Biochemist: What is the starting design, and how does it sit on its target?

Structural biologist: It is a 70-residue, three-helix minibinder against a TerD domain-containing protein from Vannella robusta. Every structure and binding effect here is calculated, and none is measured.

The target sequence is: MGHGFCLFSLLLQHKMPINLKKGGINLTKLQDSRGVGLSQIYIGLGWDMAPGNGNIDLDACIAGLGANDKLLADEWFVFYNNLTSPDRVSIVHNGDNKTGQGDGDDESINIDLTKIPPQVVKLLVIISMHDAQGKNFTQVQNAFFRIVDANTKQETHRLDLSAGQGGTTECLIFAEIVRDQGGWSIKPVCFSIPTLGALLGNLQG

The starting binder is: QYTLEEYIEIYEEFKEELDEKLEEAEKEKEENGEPPLTPQEIYDIYEELYNEYRKKYGKNFLLDLLMRFK

Here is the predicted structure of the unmutated complex.
Amino acid sequence: MGHGFCLFSLLLQHKMPINLKKGGINLTKLQDSRGVGLSQIYIGLGWDMAPGNGNIDLDACIAGLGANDKLLADEWFVFYNNLTSPDRVSIVHNGDNKTGQGDGDDESINIDLTKIPPQVVKLLVIISMHDAQGKNFTQVQNAFFRIVDANTKQETHRLDLSAGQGGTTECLIFAEIVRDQGGWSIKPVCFSIPTLGALLGNLQG
Amino acid sequence: QYTLEEYIEIYEEFKEELDEKLEEAEKEKEENGEPPLTPQEIYDIYEELYNEYRKKYGKNFLLDLLMRFK
Repeated sequence: MGHGFCLFSLLLQHKMPINLKKGGINLTKLQDSRGVGLSQIYIGLGWDMAPGNGNIDLDACIAGLGANDKLLADEWFVFYNNLTSPDRVSIVHNGDNKTGQGDGDDESINIDLTKIPPQVVKLLVIISMHDAQGKNFTQVQNAFFRIVDANTKQETHRLDLSAGQGGTTECLIFAEIVRDQGGWSIKPVCFSIPTLGALLGNLQG
Repeated sequence: QYTLEEYIEIYEEFKEELDEKLEEAEKEKEENGEPPLTPQEIYDIYEELYNEYRKKYGKNFLLDLLMRFK
């Protein structure tokens, strides 16, 4: 038995997803094993509630921002009540967990990175607590989001939250997906905000 | 400023007018032998109409309505 495996070689050999927490705050390219930028991706979100906390659902949201870090239009905020970006193709929220991915995702969003209009330079990946009823992220366990290359079905990136991460808030920015040298990159953010309304008030504008 | 019913009417007016403008643009493409609208062209049409409605009804007219439904 050797200790000759390095983590990087193991990841490449078995096509394991990049753990965004281990990458720190650095940008990680959205690309396949050949270094080609991903085109169609699937973002999956899953979570559990701590025992005794019932059935509060988290909602996956995407905010499409321009260079000024503001929404380009209200419908660039894609969520349960606005399922499609204004260009009708680049960002599509699937509404429920019946996407056929089979990996325990509770919410999912499909993105065609190649079709996003150039005025959109950043996507925020957001989770928000629907109908919190006094609950917050202290009652959430095993929360994660993941990126899957929709063409190969390989999970390329994953972010697992610590139990209760986000604290006493109802809204969390998981990550930023940003244009980077002709392609797209992602970095973890894990920034908590009291409510979705507070976040949207900051983004409009 | 507007009642819920008025916001719904504004939203339906916006979406109906957007659909009409997109249909007209697609028909023009077809008549000229051009490819269908690209996502950028769809967004350009959307953005122009959205800005007209934003000026008329206020900068939060769609998102405020969309956030009222749970």

The binder's first helix makes salt bridges from K15 and D19 to target E75 and R88. Its second runs along target D87, P86, W76 and A73, and its third reaches from target D74 across F77, F79, L196 and L200.

Biochemist: Does L62I leave the binder's affinity intact?

Structural biologist: Predicted affinity actually rises sharply. Like the leucine, I62 in the third helix packs against target D74 and E75 and hydrogen bonds to D74 through its backbone. Elsewhere, binder Y11 gains a hydrogen bond to E75, so the branched side chain may subtly improve the seating. This mutant becomes the incumbent, the design we build on.

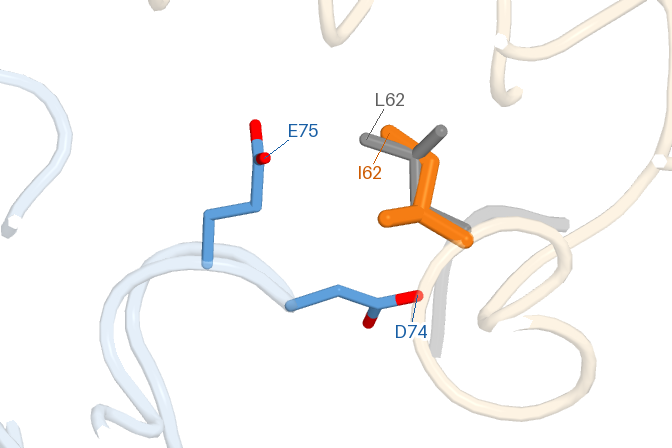
L62I beside target D74 and E75, with the old side chain gray, the new one orange and target residues blue. Each close-up shows one of several predicted models, with close polar atoms joined by dashes; the text counts only contacts that most of the models share.

Biochemist: How should Y50R rank against the incumbent?

Structural biologist: Far below it, by prediction, with no reliable docking. The second-helix tyrosine lies against target A73 and D74, hydrogen bonding to D74's side chain and backbone. Arginine might seem suited to an aspartate, but the ring's shape probably matters more than charge.

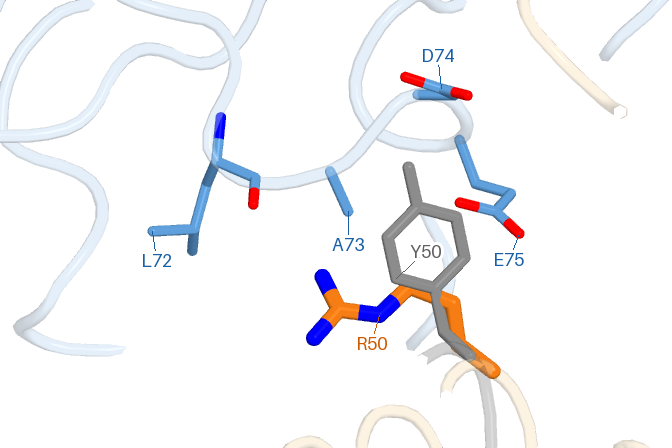
Y50R with target L72, A73, D74 and E75.

Biochemist: What's F14P likely to do to binding?

Structural biologist: Likely diminish it greatly, leaving the placement uncertain. Binder F14 only grazes target E75, so I suspect a folding effect: proline removes hydrophobic bulk and disrupts the first helix.

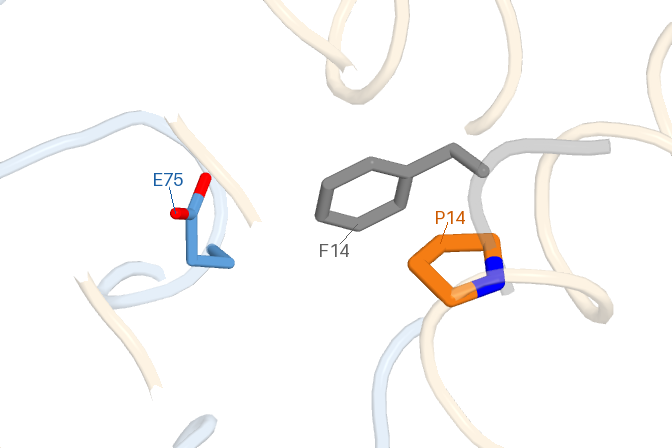
F14P near target E75.

Biochemist: Does affinity survive E47N?

Structural biologist: No, computed affinity drops steeply. The second-helix glutamate just brushes target Q119, and asparagine makes no lasting contact. That small change hardly explains the loss, though asparagine is a poorer helix former.

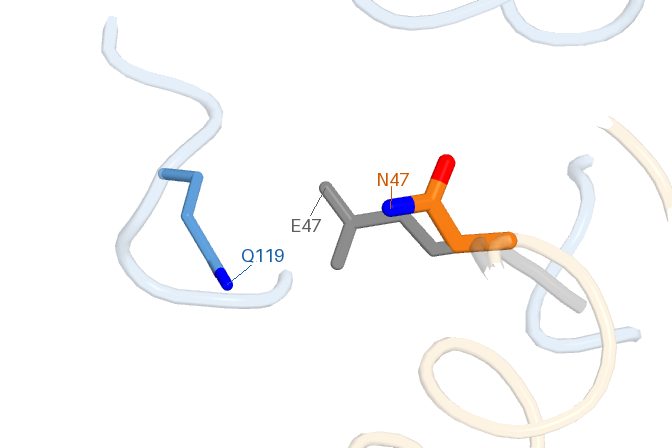
E47N near target Q119.

Biochemist: Where should L63A/K70E rank?

Structural biologist: Far below the incumbent in the predictions, without a convincing complex. Binder L63 packs against target D74, F77, L200 and Q204, while the terminal K70 forms salt bridges with target D57 and D59. Shrinking the leucine and reversing the charge could each hurt, and we cannot separate them.

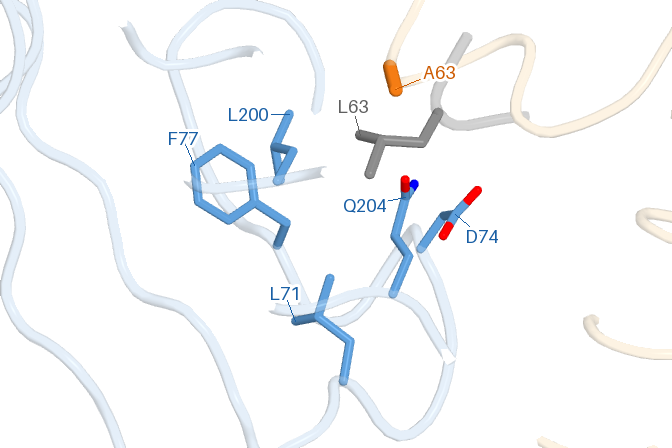
L63A with target D74, F77, L200 and Q204.

Biochemist: What should Y43R do to binding?

Structural biologist: Weaken it greatly, according to the model, which finds no dependable arrangement. This second-helix tyrosine hydrogen bonds to target W76 and packs among W76, P86, D87, P117 and Q119. A flexible, charged chain probably fits poorly between an indole and prolines.

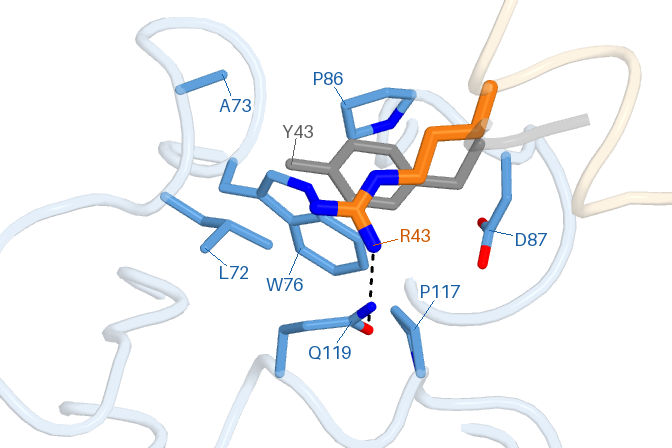
Y43R among target W76, P86, D87, P117 and Q119.

Biochemist: Does Y46F preserve affinity?

Structural biologist: No, predicted affinity falls a long way. The second-helix ring still packs against target A73, E75 and P86, but without the hydroxyl it cannot hydrogen bond to E75. Binder Y11 and K15 also lose their bonds to E75, and Y50 loses one to target D74. That hydroxyl appears to organize a polar network.

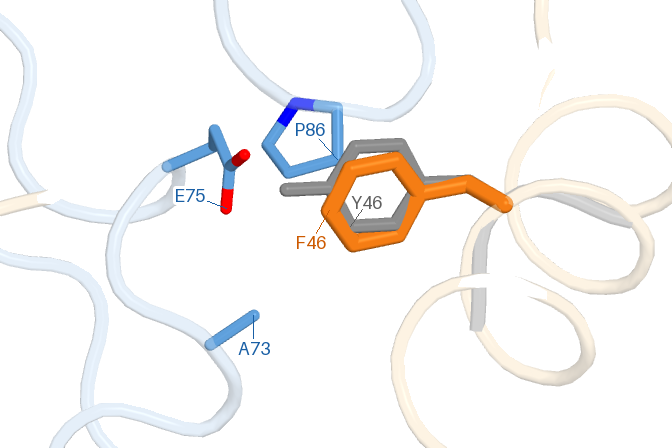
Y46F with target A73, E75 and P86.

Biochemist: How should N60G compare with the incumbent?

Structural biologist: It is predicted to rank above it, and it carries forward. The asparagine, in the loop before the third helix, rests against target Q204, whereas glycine scarcely reaches Q204 or D74. Binder F61 gains a backbone hydrogen bond to D74, although Y11 loses its bond to target E75. Glycine's flexibility may let the start of the helix settle against the aspartate.

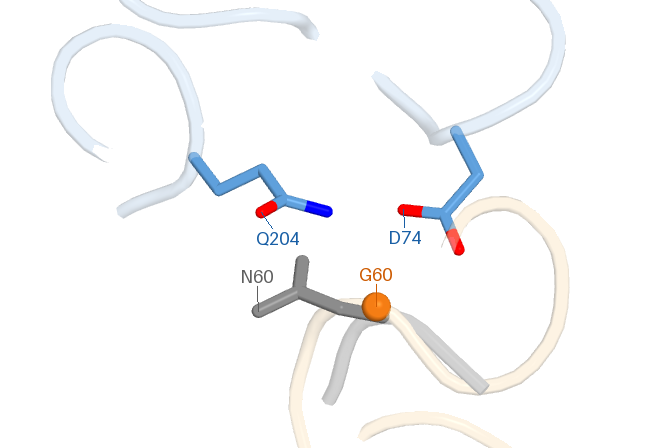
N60G near target D74 and Q204.

Biochemist: What's the likely effect of F14K/F69V?

Structural biologist: A large predicted loss of binding, with the binder shifting position. K14 makes no persistent target contact, and V69 in the tail loses the backbone hydrogen bond to target Y80. Some contacts form elsewhere, but binder K15's salt bridge to target E75 goes. The first helix may again miss its phenylalanine, though either replacement could be responsible.

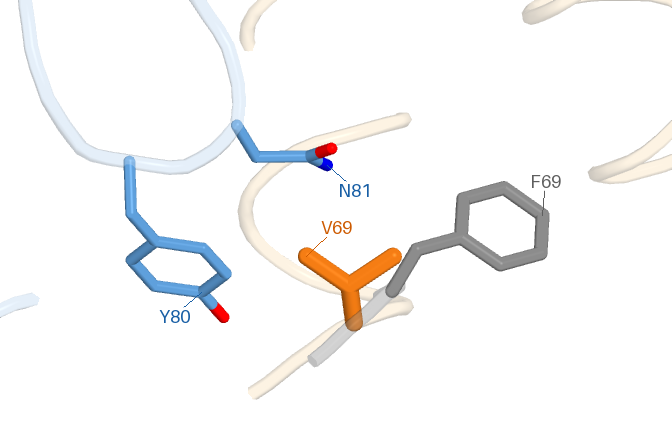
F69V beside target Y80 and N81.

Biochemist: Is affinity intact with M67L/F69K?

Structural biologist: Computed affinity actually increases, making this the incumbent. L67 in the third helix keeps methionine's packing on target F79 and L200 but loses L196. K69 gives up the bond to target Y80 and only skims H130, while binder Y11 regains its bond to target E75. The local contacts don't explain the gain, and neither replacement can take sole credit.

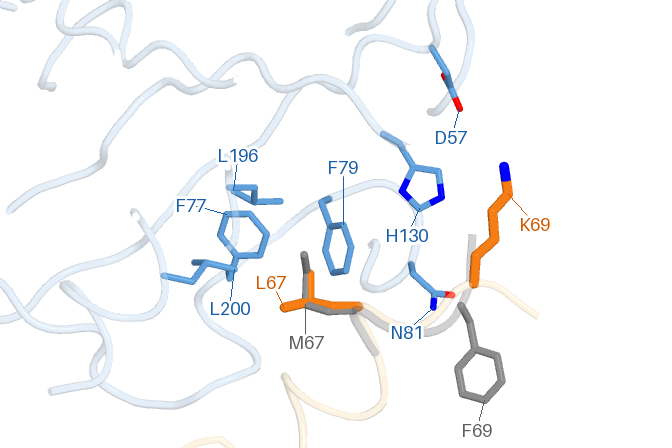
M67L/F69K with target F79, N81, H130, L196 and L200.

Biochemist: Where should L66H stand against the incumbent?

Structural biologist: Far below it in the calculations, which cannot place it with confidence. The third-helix leucine packs against target F79 and N82, and its backbone hydrogen bonds to N81. In this background, a more polar ring may not make up for the leucine's packing.

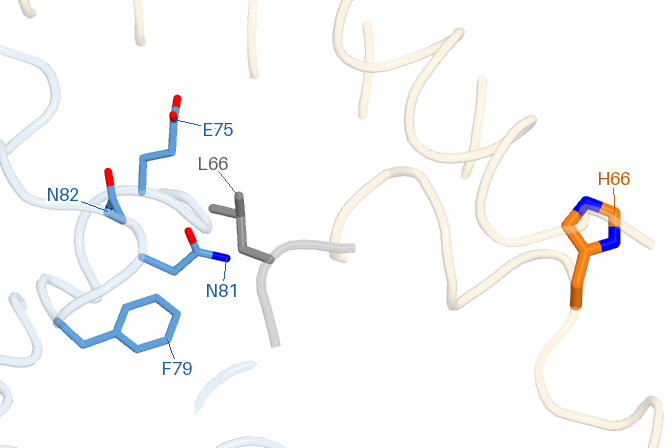
L66H laid onto the earlier design's pose, with target E75, F79, N81 and N82.

Biochemist: What's P39M likely to do?

Structural biologist: Likely weaken binding severely, with no clear docking. Proline, early in the second helix, fits against target D87, V89 and K115. Its compact, rigid ring probably both sets up the helix and suits that surface better than a long methionine.

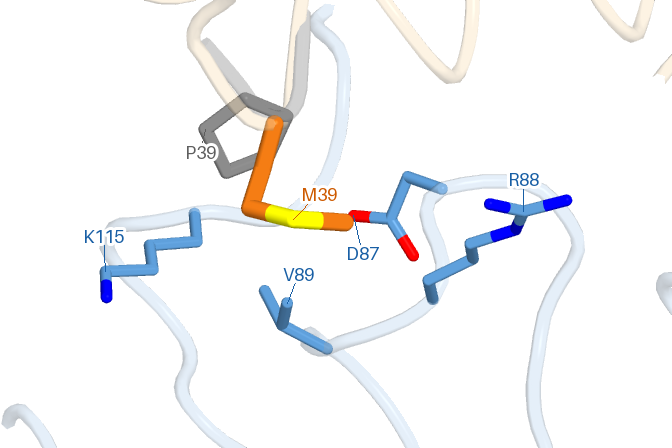
P39M laid onto the earlier design's pose, with target D87, V89 and K115.

Biochemist: Does L18M leave affinity intact?

Structural biologist: Yes, predicted affinity is about the same. The first-helix leucine has no regular target contact, and methionine merely brushes target R88, so this similarly hydrophobic replacement changes little. The incumbent keeps L18.

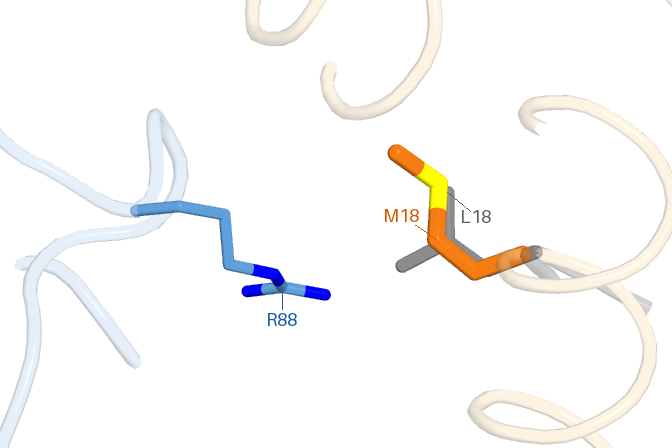
L18M near target R88.

Biochemist: How should L22I/Y43Q/E47D rank?

Structural biologist: Far below the incumbent, by computation, and its position is unreliable. In the incumbent, binder L22 grazes target R88, Y43 packs around target W76, and E47 hydrogen bonds to target Q119. Losing the ring is a plausible cause, given Y43R, but shortening residue 47 also fared badly before.

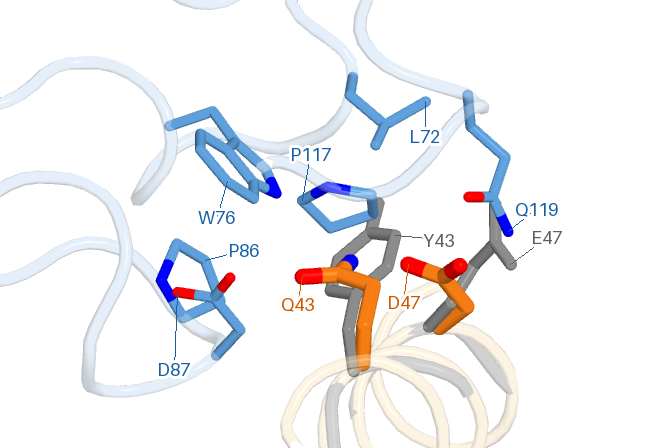
Y43Q/E47D with target W76, P86, P117 and Q119.

Biochemist: What would Y11W do to binding?

Structural biologist: Probably diminish it greatly, and no trustworthy complex emerges. The first-helix tyrosine packs against target E75 and hydrogen bonds to it. Tryptophan is bulkier and holds its donor elsewhere, so it may not fit the same way.

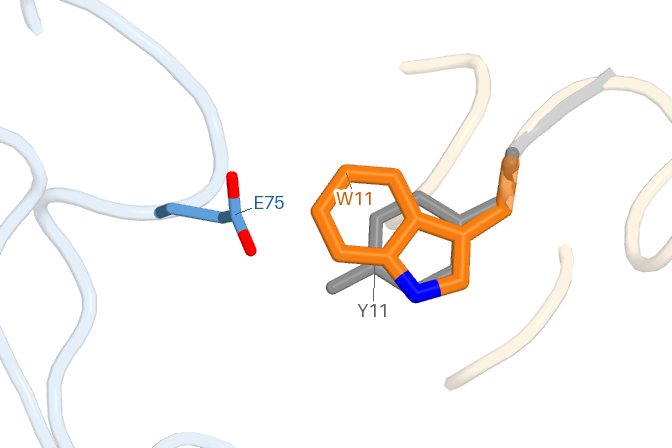
Y11W laid onto the earlier design's pose, beside target E75.

Biochemist: Does affinity hold with R54Y?

Structural biologist: No, modelled affinity drops heavily. The second-helix arginine is only just within reach of target Q204, and tyrosine makes no consistent contact. These contacts leave the drop unexplained.

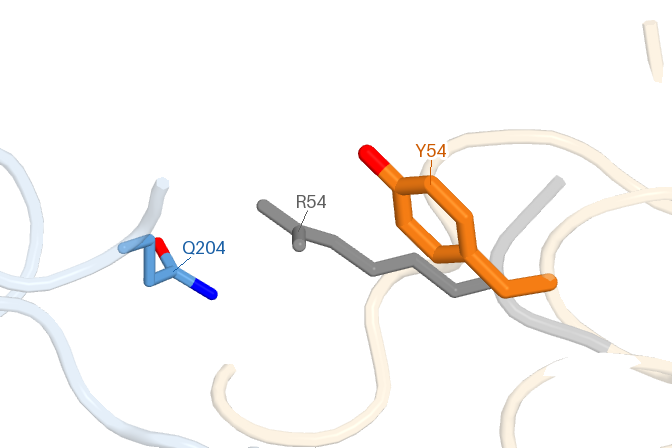
R54Y near target Q204.

Biochemist: How should Y43W/K55A/L66H rank against the incumbent?

Structural biologist: Above it in predicted binding, so all three replacements stay. W43 loses the hydrogen bond to target W76 and the contact with Q119, but keeps packing on W76, P86 and P117 and extends to L72 and A73. Binder residue 55 stays clear of the target. H66 retains leucine's contacts and adds a hydrogen bond to target E75. Since L66H alone fared badly, its effect seems to depend on context. The larger ring at 43 may help accommodate it, but no mutant isolates that.

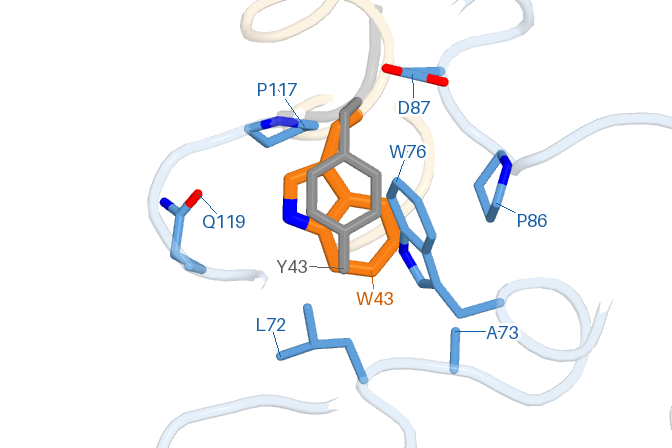
Y43W among target L72, A73, W76, P86 and P117.

Biochemist: Which design comes out best overall?

Structural biologist: That last mutant, which carries Y43W/K55A/N60G/L62I/L66H/M67L/F69K. It is predicted to bind far better than the start, with a confidently modelled interface.

Its sequence is: QYTLEEYIEIYEEFKEELDEKLEEAEKEKEENGEPPLTPQEIWDIYEELYNEYRAKYGKGFILDLHLRKK

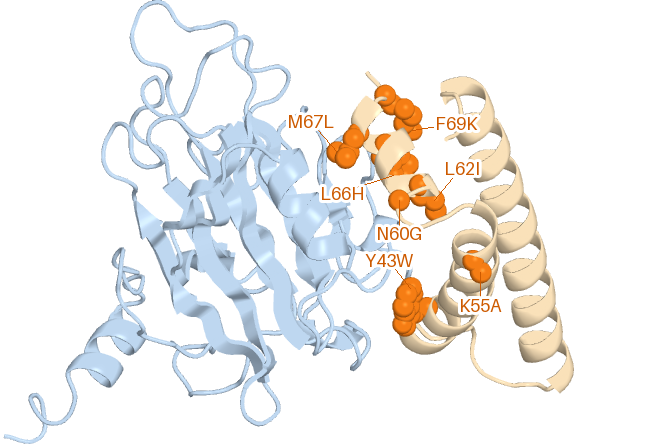
The final complex, with the target pale blue, the binder pale orange and side chains that differ from the start as orange spheres.

Biochemist: So what does this target want from a binder?

Structural biologist: The predictions favor neutral hydrogen-bond donors around target D74 and E75: binder tyrosines at 11, 46 and 50, plus the backbone of 61 to 63, with glycine at 60 and isoleucine at 62. They favor a large aromatic at binder 43 against target W76, P86 and P117, proline at 39 beside target D87 and V89, and leucines at 63 and 67 over target F77, F79 and L200. Histidine at binder 66 is favored only in combination with Y43W/K55A.

They argue against trading the binder's rings at 43 and 50 for arginine, removing the hydroxyl at 46, or enlarging 11 or 39. They also favor keeping binder F14, E47 and R54, even though these make little contact with the target.